Interviewer: What is the target, and where does the binder sit?

Designer: It is an archaeal Trm112p-like protein. A 73-residue minibinder lays its first and third helices across a largely hydrophobic site, made mostly of loops and edged with charges. All structures here are computed models, and the binding outcomes are predicted from them, not measured.

Interviewer: The target sequence is: MNKTMTDILACPIDKNHPLELFEINEKSDIVSEGVLFCPKCTRFYPIIEEIPIMLPDELRDKKQEMEFLENFKDKLPEKIITKAKPWHL

The starting binder is: GESLLERLRKQFDKQKDKILSFLEKIGSKEGLKLVDEVFSIVQSATEKDAEAALFAYNHFNTYVLPDEIKKNQ

What happens with P to I at binder position 66 and D to Q at 67?

Designer: In the third helix, P66 touches target P12, and D67 forms a salt bridge with target K15. The candidate ranks far worse, with no reliable placement on the target. Losing the charge pair may contribute, but either mutation could be responsible.

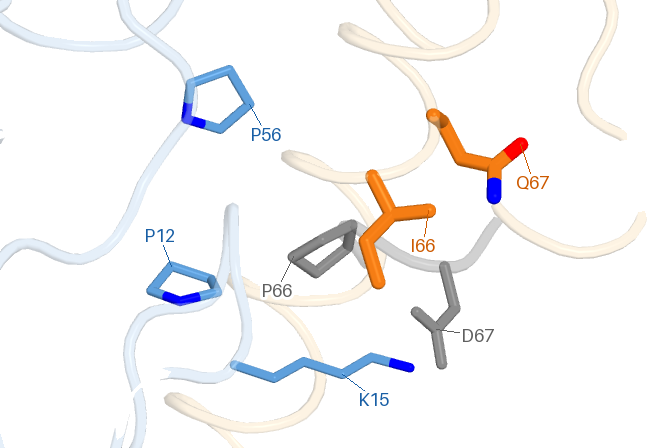
P to I at 66 and D to Q at 67, with old side chains gray, new ones orange, and target P12, K15 and P56 blue. These views use one predicted model apiece and draw its polar contacts as dashes; the discussion ignores those that don't recur across predictions.

Interviewer: And Q to N at position 11, with L to V at 54?

Designer: From the first and third helices respectively, both meet target I51, and Q11 also reaches target I53. Predicted binding is far weaker, and no convincing complex emerges. The shorter side chains may fail to cover I51.

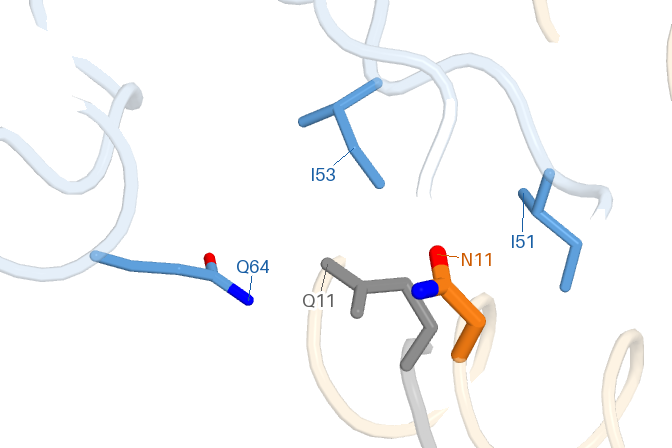
Q to N at 11, near target I51, I53 and Q64.

Interviewer: What about L to V at position 8 and K to E at 18?

Designer: Along the first helix, L8 contacts target I51, while K18 lies against target L59 and hydrogen-bonds to the backbone of target R60. The calculation strongly disfavors the pair and leaves the docking uncertain. Valine has less reach, and glutamate cannot donate that bond.

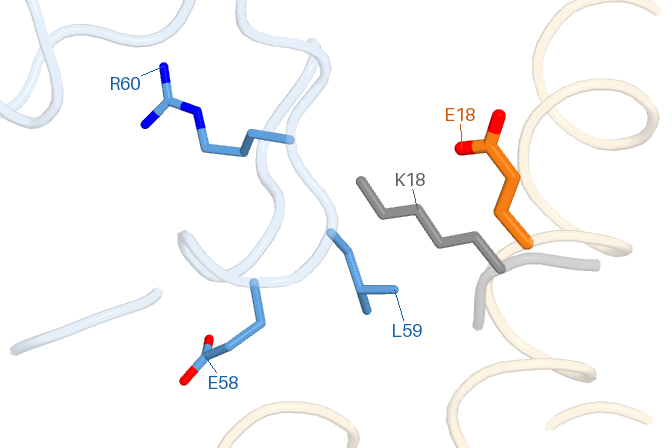
K to E at 18, beside target E58, L59 and R60.

Interviewer: H to R at position 59?

Designer: H59, in the third helix, has no stable target contact. The mutation ranks worse. Arginine finds no partner either, and binder Y57 loses target I51, though the contacts don't explain why.

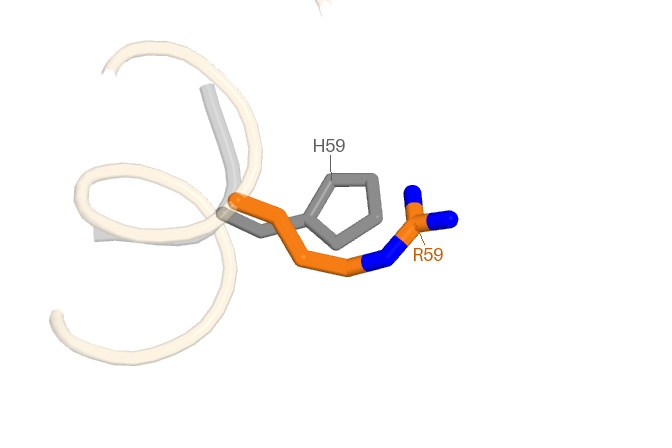
H to R at 59, with no target residue close enough to draw.

Interviewer: T to Y at position 62?

Designer: T62, on the same helix, rests against target A10. The predicted loss is large, with no trustworthy binding arrangement. Tyrosine's rigid ring and hydroxyl may fit poorly here.

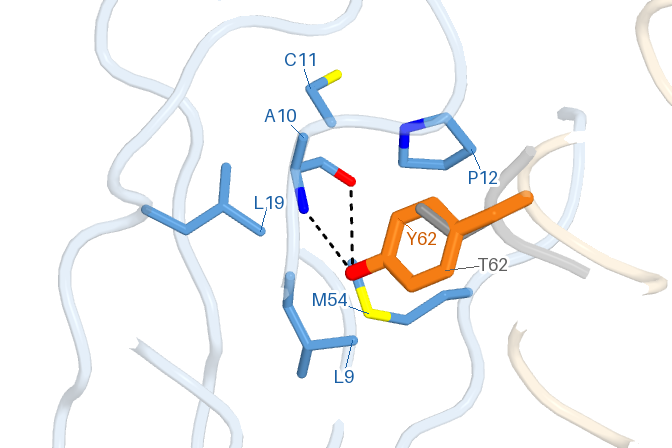
T to Y at 62, near target L9, A10, P12 and M54.

Interviewer: How about Q to R at position 11?

Designer: Q11 spans target I51 and I53. This candidate is predicted to bind more tightly and becomes the parent, the design that further mutations build on. Arginine still touches I51 and hydrogen-bonds to the target backbone at I48 and I51, which plausibly helps.

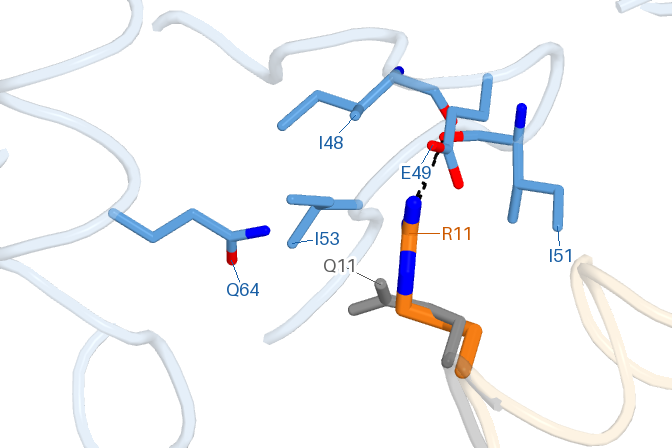
Q to R at 11, near target I48, I51 and I53.

Interviewer: F to K at position 55, with T to I at 62?

Designer: F55 contacts the target's helical M5 and I8, and T62 its A10. A large predicted gain makes this the parent. Lysine retains both partners, while isoleucine reaches target L9, A10 and M54, with a backbone hydrogen bond to target K15. Binder R11 trades its backbone bonds for one to target Q64. Better hydrophobic filling at 62 is plausible, though not isolated.

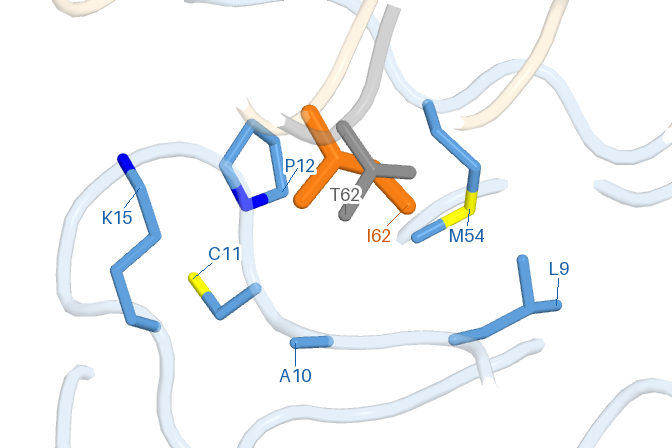
T to I at 62, among target L9, A10, K15 and M54.

Interviewer: K to R at position 10 and F to E at 22?

Designer: In the first helix, K10 lacks a steady partner, and F22 meets target E58 and L59. The ranking hardly moves, so the parent stays. R10 forms a salt bridge with target E49, perhaps offsetting lost packing: E22 keeps only L59, and binder I69 loses contact.

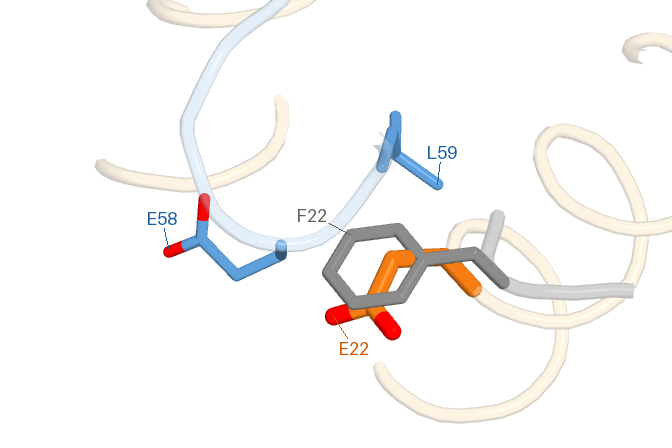
F to E at 22, beside target E58 and L59.

Interviewer: N to V at position 58, plus P to G at 66?

Designer: N58 touches target L9, and P66 target P12 and P56. Predicted binding is about the same. Valine meets target P52 and M54, possibly compensating for glycine, which only grazes the surface.

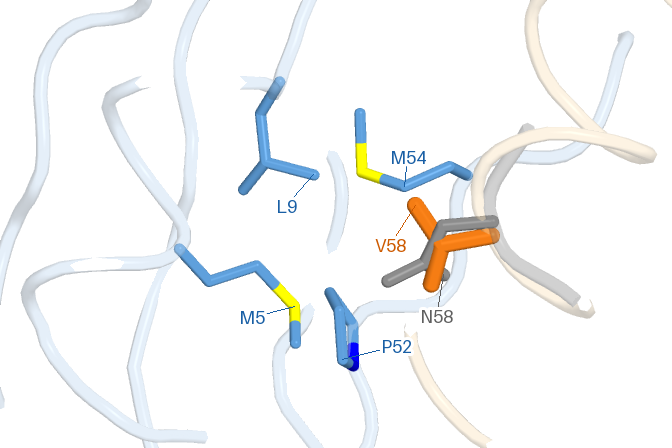
N to V at 58, near target L9, P52 and M54.

Interviewer: Suppose N to V at position 58 comes with K to F at 55?

Designer: The parent's N58 meets target L9, and its K55 target M5 and I8. The calculation shows no clear preference. Valine contacts target P52, and phenylalanine just I8. This hints that lysine is dispensable, although valine could mask a cost.

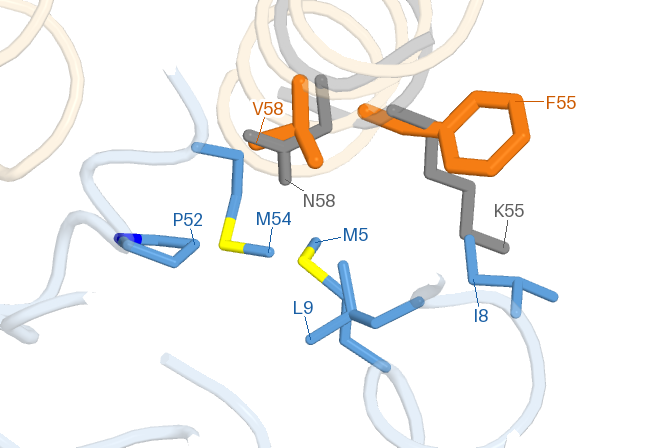
N to V at 58 and K to F at 55, near target M5, I8 and P52.

Interviewer: L to M at position 54?

Designer: L54 sits against target M5 and I51. The candidate ranks about level. Methionine keeps both contacts, apparently serving as an equivalent hydrophobic side chain.

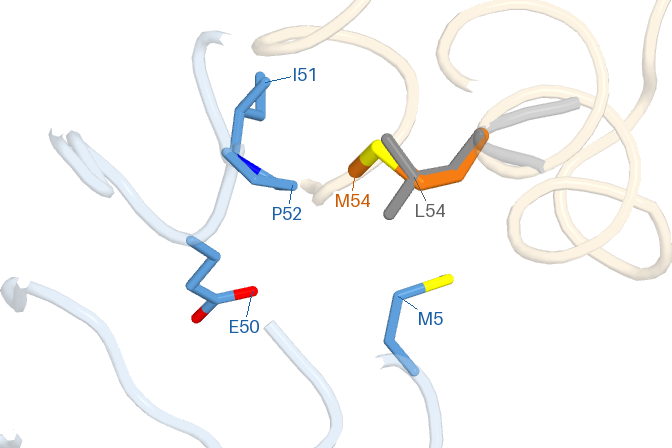
L to M at 54, beside target M5 and I51.

Interviewer: What about reverting R to Q at position 11?

Designer: R11 now covers target I51 and I53 and bonds to target Q64. Predicted binding is essentially unchanged, and the parent keeps arginine. Glutamine covers both isoleucines too, so arginine's earlier advantage seems to depend on the surrounding design.

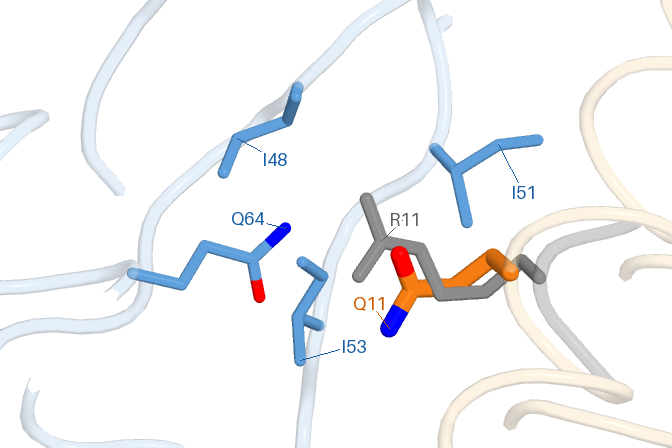
R to Q at 11, near target I51, I53 and Q64.

Interviewer: Q to E at position 15, with N to V at 58?

Designer: Q15, in the first helix, touches target L55, and N58 target L9. Together the mutations are predicted to boost binding, and both carry forward. Glutamate keeps L55, while valine shifts to target P52. That nonpolar contact looks suitable, but valine's earlier pairings are neutral, so neither mutation earns sole credit.

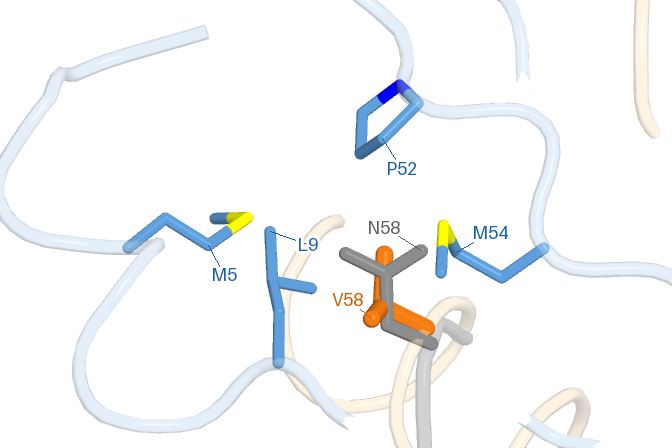
N to V at 58, near target M5, L9 and P52.

Interviewer: K to E at position 55?

Designer: K55 lies along target M5 and I8. Reversing its charge makes little predicted difference. Glutamate retains only I8, and charge appears unimportant here.

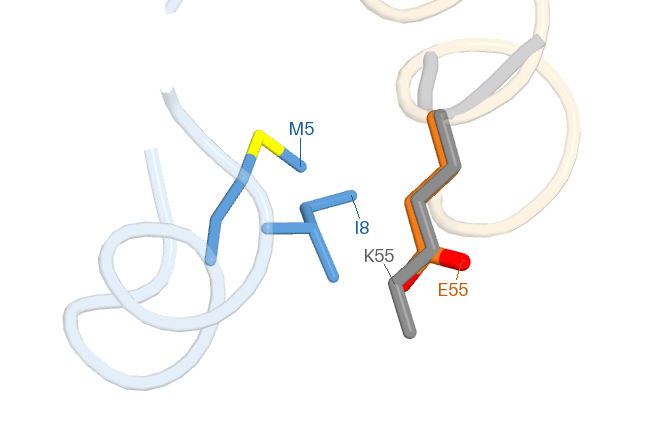
K to E at 55, beside target M5 and I8.

Interviewer: F to Y at position 22 and L to K at 65?

Designer: F22 contacts target E58 and L59; L65, in the third helix, contacts target P56 and L59. This ranks far worse. Tyrosine adds P56, but lysine leaves both partners and approaches target K15. Lost hydrophobic contact and charge repulsion are likely costs, though tyrosine may contribute.

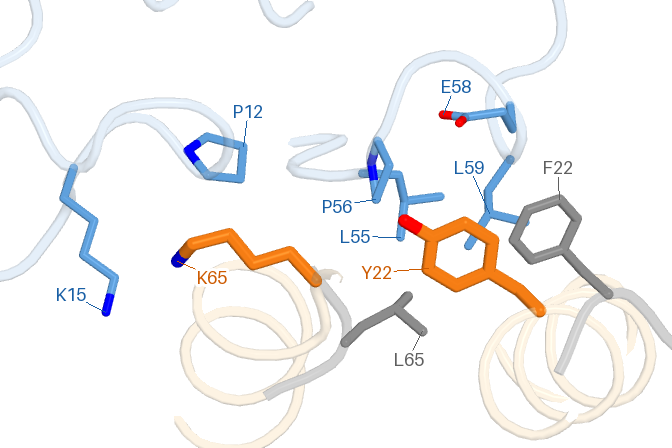
F to Y at 22 and L to K at 65, near target K15, P56 and L59.

Interviewer: L to G at position 4, with Y to W at 57?

Designer: L4 brushes target E50 and I51, and Y57 skims target I51 and P52. The pair is predicted to diminish binding. Neither replacement holds a contact, and binder E15 and V58 lose theirs. Glycine may loosen the first helix, or tryptophan shift the third.

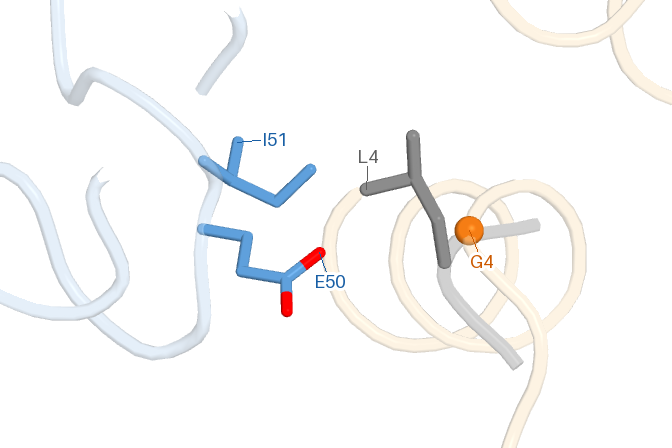
L to G at 4, near target E50 and I51.

Interviewer: K to R at position 18 and K to Y at 55?

Designer: K18 engages the target's L59 and R60 backbone, and K55 its M5 and I8. The result is a near tie with the parent. The packing persists, and arginine exchanges the backbone bond for a salt bridge with target D61, perhaps an even trade.

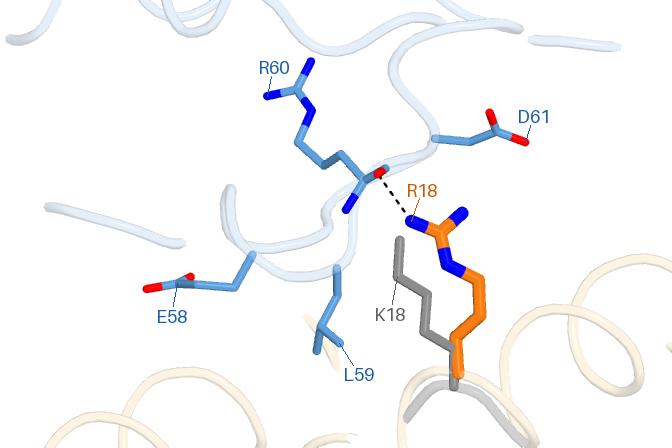
K to R at 18, beside target L59, R60 and D61.

Interviewer: E to Y at position 51 and I to W at 62?

Designer: E51, in the third helix, grazes target N2 and M5, while I62 nestles among target L9, A10 and M54. The candidate is predicted to bind more weakly. Tyrosine bonds to N2's backbone and tryptophan adds target P12, but binder D67 loses its salt bridge and K55 loses target I8. The added bulk may displace neighbors.

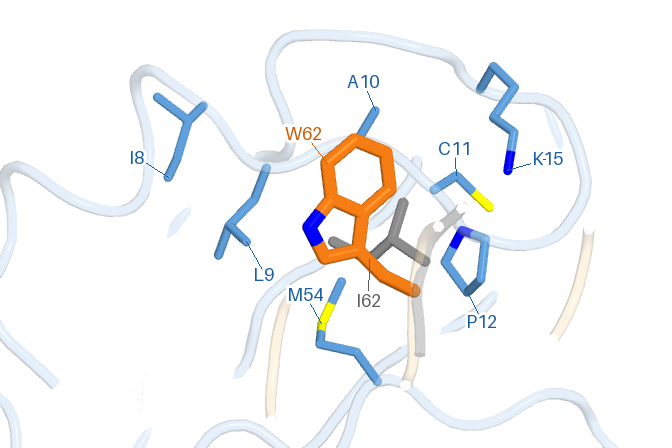
I to W at 62, among target L9, A10, P12 and M54.

Interviewer: Which design ranks best overall?

Designer: The one carrying R11, E15, K55, V58 and I62. It ranks far better than the start, with a confidently modeled interface.

Its sequence is: GESLLERLRKRFDKEKDKILSFLEKIGSKEGLKLVDEVFSIVQSATEKDAEAALKAYVHFNIYVLPDEIKKNQ

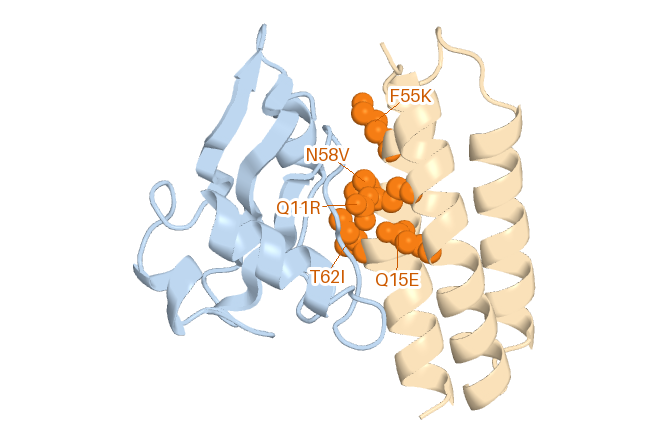
The final complex, with the target pale blue, the binder pale orange, and side chains that differ from the start as orange spheres.

Interviewer: What does this target want from a binder?

Designer: The predictions favor medium-sized hydrophobic side chains at the center: L8 and leucine or methionine at 54 against target I51, V58 against target P52, I62 among target L9, A10 and M54, and L65 over target P56 and L59. Around them, the favored design uses polar partners: R7 for target E50, D67 for target K15, arginine or glutamine at 11, and lysine or arginine at 18. Position 55 tolerates either charge or an aromatic ring.

The calculation disfavors tyrosine at 62 and arginine at 59. Paired mutations also argue, less directly, against tryptophan at 62, lysine at 65, an acid at 18, losing the acid at 67, and shortening the side chains around target I51.